# Reading a minibinder interface on a DNA repair methyltransferase

The target is a methylated-DNA--[protein]-cysteine S-methyltransferase from unclassified Kiritimatiellaceae: MKITGFISSSWGRFEYCFSEDRKLRKLRLPFLEHVPSIPFSITQSDLLPLEEYIEKYVKGKASDTFGFELSGTPFQQKVWKELLKIEIGKTMRYAEVAQNIGHPLSYRAVAQACAKNPLPLIVPCHRVVGKSNLGGYAYGIAWKKFLLALEKREKR

The starting design is a 67-residue minibinder: MTRMDRLVEEQQKQVDKMSREEKKKHLEELEGMDDTIVNSGLEKEFKNLHMLLIIFIDEIEESLENE

Here is the predicted structure of the unmutated complex.
């Protein structure tokens, strides 16, 4: 049975879903214009790695990893696994991701896979950009610009 | 498209129209505002403004670097 809830942060409420084997399966960023307040109960030890990750990310210093699970098509998983290689403060173009996964003409499909990313921050789809613009982001351009700006300030 | 998304895109357009000296002056003003929030420990109370200031500072810095 899946476990769902939220973690409050200075950025707002992150919504999560854990599997029964305690792997993070889904994370949703807060809406920047709305901060609802009611917590879901889960034991604090199960949340601690995710809470610590979010708190460090809020301060621009996310470095730890924890157990998570990526569920998607084989193509989506190829894309998401390639995104995991993009270091904080770095970016990659959609065409470069497509080339690196062996599908060099599939940059639009790469963008669609990025939009379906179940684990923003952890799988850094915000770090994939277009040739002449930032491209889209599932949570809006303000989030994408903010994450990139924050990471550039804190990469040192 | 959220209100934050619109504000971010509008600021980028304004930066594109600024002279180099206008950009430097605006950058100083934004950094001062963000420093005030951070030094007072009010990031949570002013989270949207703090996030916007981080974005706006980066947009101006990138524009200055590309000149």
């Amino acid at each position: 049975m899946k476990i769902t809830g939220f973690i409050s942060s200075s950025w707002g409420r992150f919504e999560y879903c854990f599997s029964e084997d305690r792997k993070l399966r889904k994370l949703r960023l807060p809406f920047l214009e709305h901060v609802p307040s009611i917590p879901f109960s889960i034991t604090q030890s199960d949340l601690l790695p995710l809470e610590e990750y979010i708190e460090k990310y809020v301060k621009g210093k996310a470095s730890d990893t924890f157990g998570f699970e990526l569920s998607g098509t084989p193509f989506q998983q190829k894309v998401w696994k390639e995104l995991l290689k993009i270091e904080i403060g770095k970016t990659m173009r959609y065409a470069e991701v497509a080339q690196n996964i062996g599908h060099p003409l599939s940059y639009r499909a790469v963008a669609q896979a990025c939009a379906k990313n179940p684990l923003p921050l952890i799988v850094p789809c915000h770090r994939v950009v277009g040739k002449s613009n930032l491209g889209g982001y599932a949570y809006g351009i303000a989030w994408k610009k903010f994450l990139l700006a924050l990471e550039k300030r804190e990469k040192r | 498209m959220t209100r934050m998304d619109r504000l971010v895109e509008e600021q980028q357009k304004q930066v594109d129209k600024m002279s180099r000296e206008e950009k430097k002056k605006h950058l100083e003003e934004l950094e001062g505002m963000d420093d005030t929030i951070v030094n007072s420990g009010l990031e949570k109370e002013f989270k949207n403004l703090h996030m916007l200031l981080i974005i706006f500072i980066d947009e101006i810095e990138e524009s200055l670097e590309n000149e």

The site centers on a target helix carrying A142, K145, F146, A149, K152 and R153, flanked by loops bearing W11, L32 and E33. The binder lays helix 3 along that helix, while helix 1 meets target L32, E33 and G140 to A142. All structures and effects on binding here come from prediction, not from laboratory measurement.

Every mutation is in the binder, and each variant is compared with the baseline, the best design so far.

## D58E

D58, in helix 3, rests against target A149 and forms a salt bridge with K152. What happens if the same charge reaches one carbon farther?

Result: The variant is less likely to bind, by the model, and is dropped. No reliable pose emerges, so any preference for aspartate's shorter reach is only a guess.

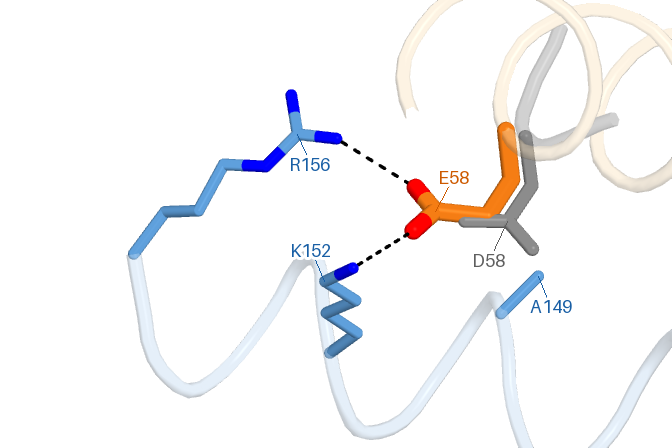
D58E beside target A149, K152 and R156, with the old side chain gray, the new one orange and target residues blue. These views use one predicted model apiece and draw its polar contacts as dashes; only those that persist from model to model count as bonds in the text.

## N48W and H50Y

Neither helix 3 residue makes lasting contact with the target. What do larger aromatic side chains do here?

Result: The calculation favors the pair, and both enter the baseline. The pose shifts: W48 lies against target V35, Y50 meets target W11, and binder E31 gains a salt bridge to R153. Added nonpolar burial probably contributes, though neither mutation can be credited alone.

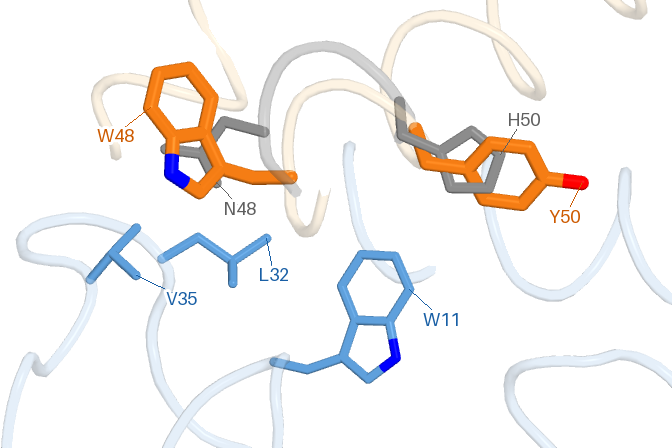
N48W and H50Y with target W11, L32 and V35.

## K44Y and I54Y

Loop residue K44 touches target S10, while I54 in helix 3 sits against target F146, A149 and R153. How do tyrosines fare in their place?

Result: Together they are predicted to be deleterious, and the baseline stays. Y44 hydrogen-bonds to target E55 and leans on K59, and Y54 trades target A149 for L150. Binder W48 loses V35, suggesting that the new rings disturb the fit elsewhere.

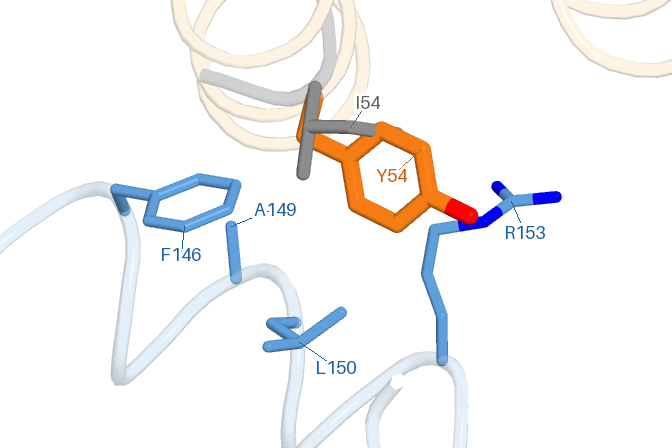
I54Y with target F146, A149, L150 and R153.

## K47G

K47, at the start of helix 3, lies against target S10. What follows from removing its side chain?

Result: The mutation is expected to help greatly and joins the baseline. G47 only grazes target S10 and W11, but helix 1 gains: R3 and R6 engage target E33, and M4 forms a backbone hydrogen bond with L32. Removing bulk may let the whole binder settle more closely.

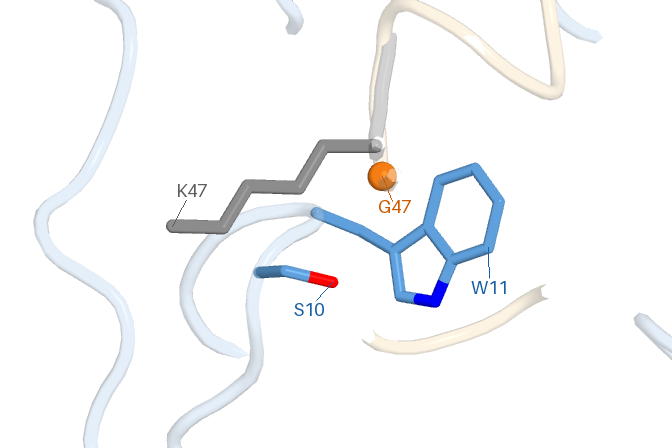
K47G with target S10 and W11.

## K44L

K44 now has a backbone hydrogen bond to target S10 and a salt bridge with target E55. Can leucine stand in for it?

Result: The swap is predicted to be neutral and is not adopted. L44 keeps the backbone bond and nestles among target W11, F40, E55, V58 and K59. That packing may simply offset the lost salt bridges, its own and that of binder R6 to E33.

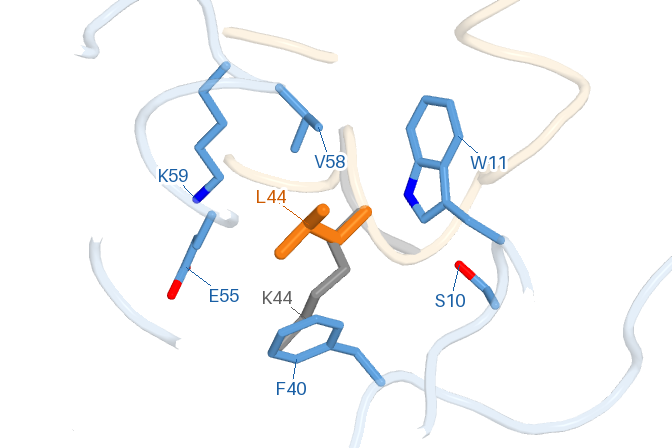
K44L with target S10, W11, F40, E55, V58 and K59.

## D34Q

D34, in helix 2, pairs its charge with target R153. How does an uncharged amide compare?

Result: The calculation disfavors it, so D34 stays. Q34 hydrogen-bonds to R153, probably a weaker substitute for the salt bridge. Binder G47 gains a bond to S10, but R3 and R6 let go of target E33.

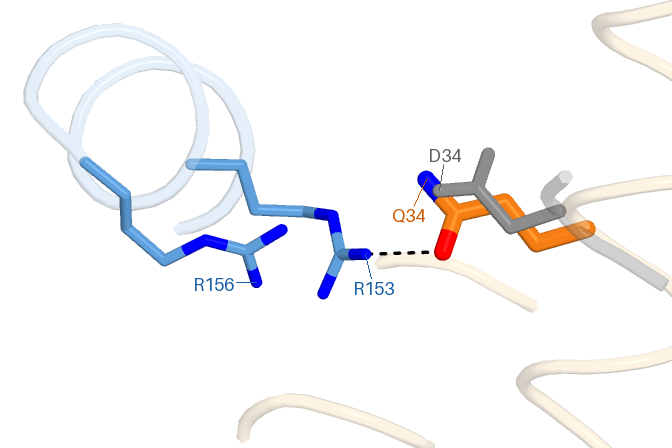
D34Q with target R153 and R156.

## E31D and Y50N

E31, in helix 2, also forms a salt bridge with target R153, and Y50 now rests on target F146. What if both become smaller?

Result: This variant is much less likely to bind, by the model, and is discarded. Neither new residue holds a contact, and binder R3 and M4 lose their backbone bonds to the target. Both side chains may be too short, but their effects cannot be separated.

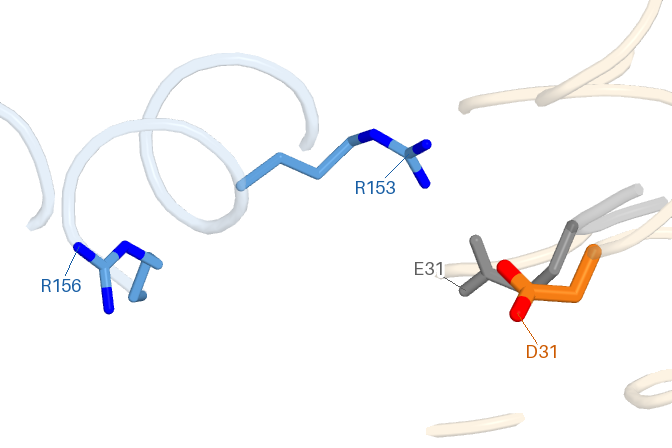
E31D with target R153 and R156.

## W48L and I55W

W48 now spreads across target W11 and L32 through V35, while I55, also in helix 3, fits against target A142, K145 and F146. What comes of shrinking one and enlarging the other?

Result: The combination is expected to hurt badly and is set aside. The model finds no dependable pose. A gap at 48 or crowding at 55 is plausible, but there are no contacts to show either.

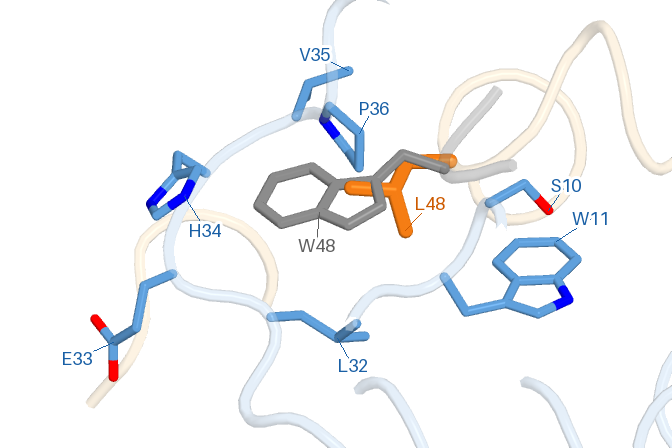
W48L with target S10, W11 and L32 through P36.

## R3N and E31Q

R3, in helix 1, lies against target E33 and shares a backbone hydrogen bond with it, while E31 pairs with target R153. How do amides serve at these charged positions?

Result: The pair is disfavored by the calculation and left behind. N3 bonds to the E33 backbone, but Q31 has no stable partner and binder R6 loses its salt bridge. Reduced charge pairing is a likely cause.

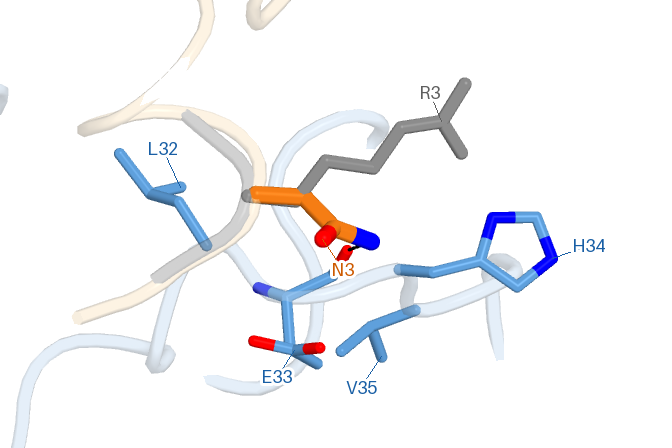
R3N with target L32, E33, H34 and V35.

## W48F and I57Y

W48 covers target W11 and the L32 to V35 loop, whereas I57, farther along helix 3, only brushes target R153. What do phenylalanine and tyrosine bring?

Result: They are predicted to be strongly deleterious, and neither is kept. F48 reaches only target V35 and P36, Y57 skims R156, and binder R6 and E31 lose their salt bridges. The smaller ring's reduced coverage may matter, though Y57 could share the blame.

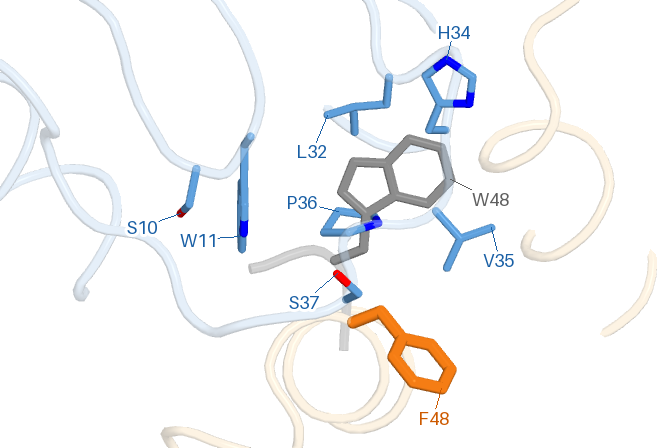
W48F with target S10, W11, L32 and H34 through S37.

## M1L and D5N

The terminal M1 grazes target E33. D5, in helix 1, sits against target G140 and I141 and hydrogen-bonds to the backbone of I141 and A142. Do these conservative mutations matter?

Result: By the model, binding becomes far less likely, so the baseline holds. Both positions keep their contacts, which leaves the drop unexplained locally. Elsewhere, binder M4, R6 and W48 lose interactions with target L32 or E33.

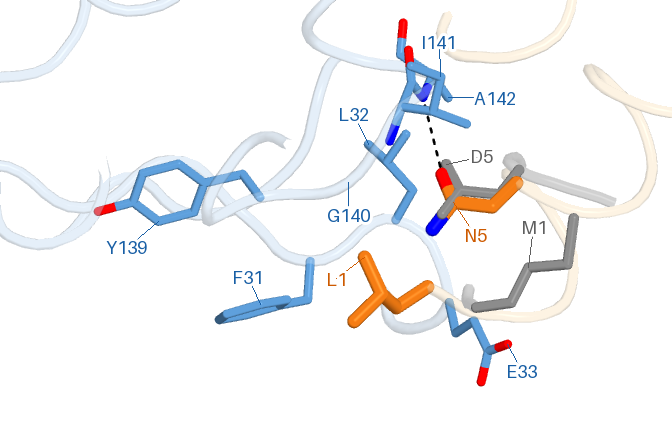
D5N and M1L with target F31 through E33 and Y139 through A142.

## R6Q and I54M

R6, in helix 1, forms a salt bridge with target E33, and I54 sits on target F146, A149 and R153. What happens with an amide at 6 and a flexible chain at 54?

Result: The calculation strongly disfavors the variant, and it is dropped. M54 adds target L150, but Q6 makes no lasting contact, binder E31 loses R153, and binder K44 approaches the like-charged target K59. Poorer electrostatics may outweigh the extra packing.

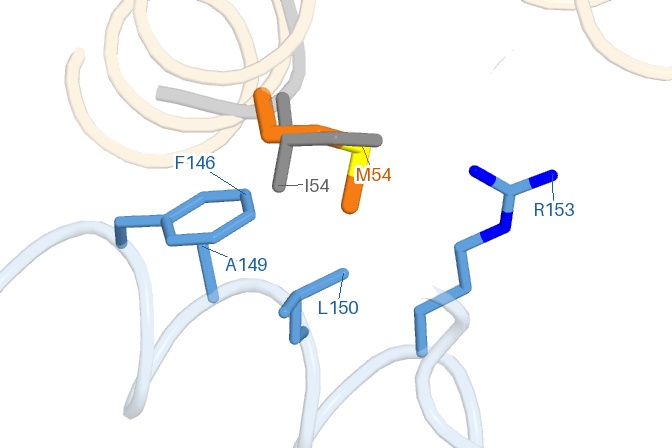
I54M with target F146, A149, L150 and R153.

## F46N

F46, in the loop before helix 3, has no consistent target contact. What does a small polar residue do there?

Result: No real change in binding is predicted, and the baseline stands. N46 brushes target S10, while binder G47 bonds to S10, E43 pairs with target K59, and M51 reaches A142. These additions bring no evident net gain.

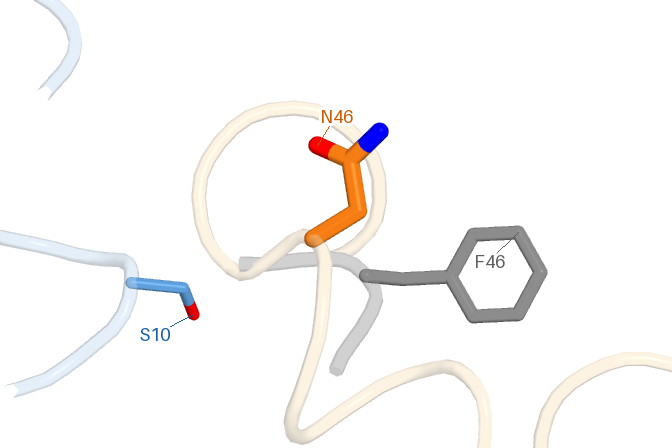
F46N with target S10.

## E59F

E59, in helix 3, makes only glancing contact with target K145. How does an aromatic ring fare beside that lysine?

Result: It is expected to hurt severely, so E59 remains. F59 lies against K145, which now pairs with binder D58 and E62 and loses binder V8. M4 also loses its bond to target L32. The ring may redirect the lysine and unsettle helix 1.

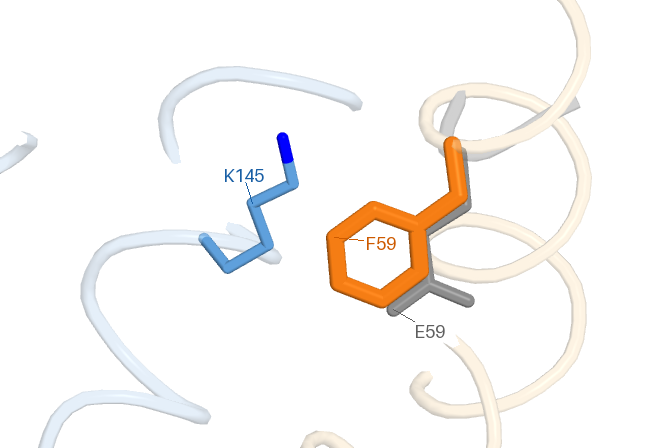
E59F with target K145.

## K44L and F46N

K44 bonds to target S10 and pairs with target E55, while F46 has no stable partner. Each mutation alone is predicted to be neutral, so what do they do together?

Result: The pair is predicted to be beneficial and becomes the baseline. L44 keeps the S10 bond and packs against target W11, E55 and K59. N46 brushes S10, binder G47 bonds to it, and M51 reaches target A142. Perhaps asparagine permits a loop shape in which leucine's packing pays off.

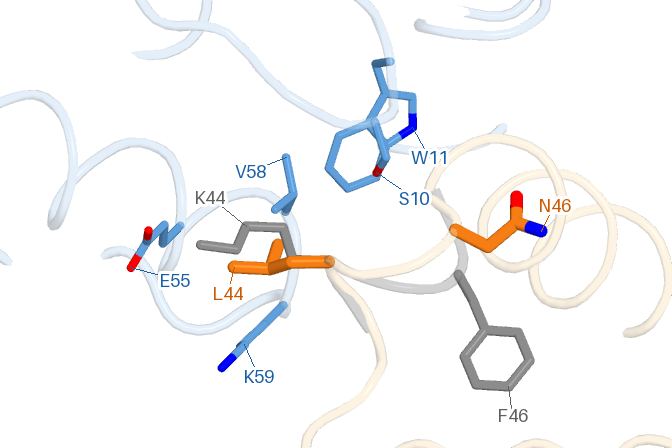
K44L and F46N with target S10, W11, E55, V58 and K59.

## D5L

D5 touches target G140 and I141 and hydrogen-bonds to the I141 and A142 backbone. Does a nonpolar side chain suit this spot?

Result: The model makes this variant less likely to bind, and D5 is retained. L5 touches only I141, and binder R3 and M4 lose their backbone bonds too. Leucine cannot accept hydrogen bonds with its side chain, which probably loosens helix 1.

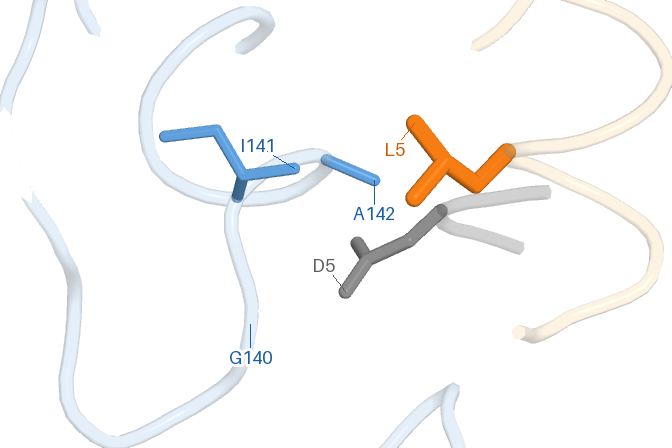
D5L with target G140, I141 and A142.

## N46M

N46 lightly touches target S10. What does a longer, nonpolar residue do in this loop?

Result: The calculation disfavors methionine, leaving the baseline unchanged. M46 holds no contact, binder G47 loses its bond to S10, and R6 loses target E33. Since phenylalanine also trails asparagine when L44 is present, a small polar residue may suit this turn.

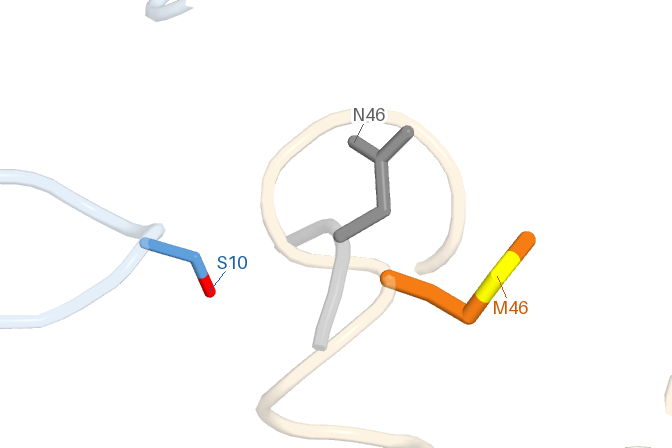
N46M with target S10.

## What this target wants

The best design carries K44L, F46N, K47G, N48W and H50Y. It has a confidently modelled interface and is predicted to be far more likely to bind than the start.

Its sequence is: MTRMDRLVEEQQKQVDKMSREEKKKHLEELEGMDDTIVNSGLELENGWLYMLLIIFIDEIEESLENE

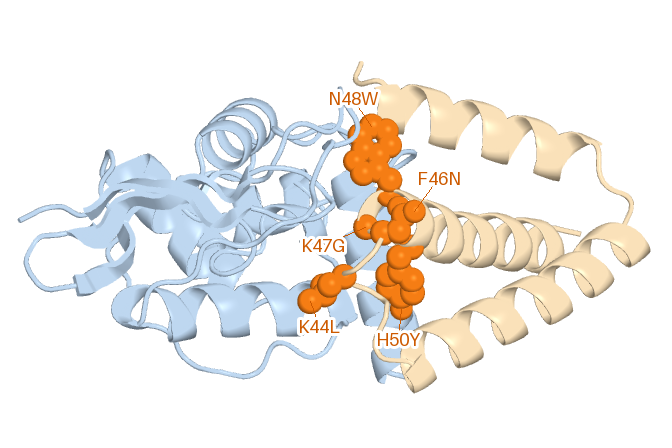
The final complex, with the target pale blue, the binder pale orange and side chains that differ from the start as orange spheres.

The predictions favor a nonpolar core on helix 3. Binder W48 spans target W11 and the L32 to V35 loop, while Y50, M51, I54 and I55 gather around target F146. Leading into it, they favor leucine at 44 together with asparagine at 46, and glycine at 47, whose backbone bonds to target S10 and W11.

Around that core, the predictions favor matched polar groups. Binder E31 and D34 face target R153, D58 and E62 face K152, and E61 faces R156. On helix 1, R3 and R6 hold target E33, M4 holds L32, and D5 bonds to the I141 and A142 backbone.

The calculations argue against restoring lysine at 47, neutralizing D34, lengthening D58, or placing leucine at 5, methionine at 46 or phenylalanine at 59. Variants that shrink W48 or replace E31, I54 or I55 are also disfavored, though each includes a second mutation. A new local contact is best judged by what the rest of the interface gives up for it.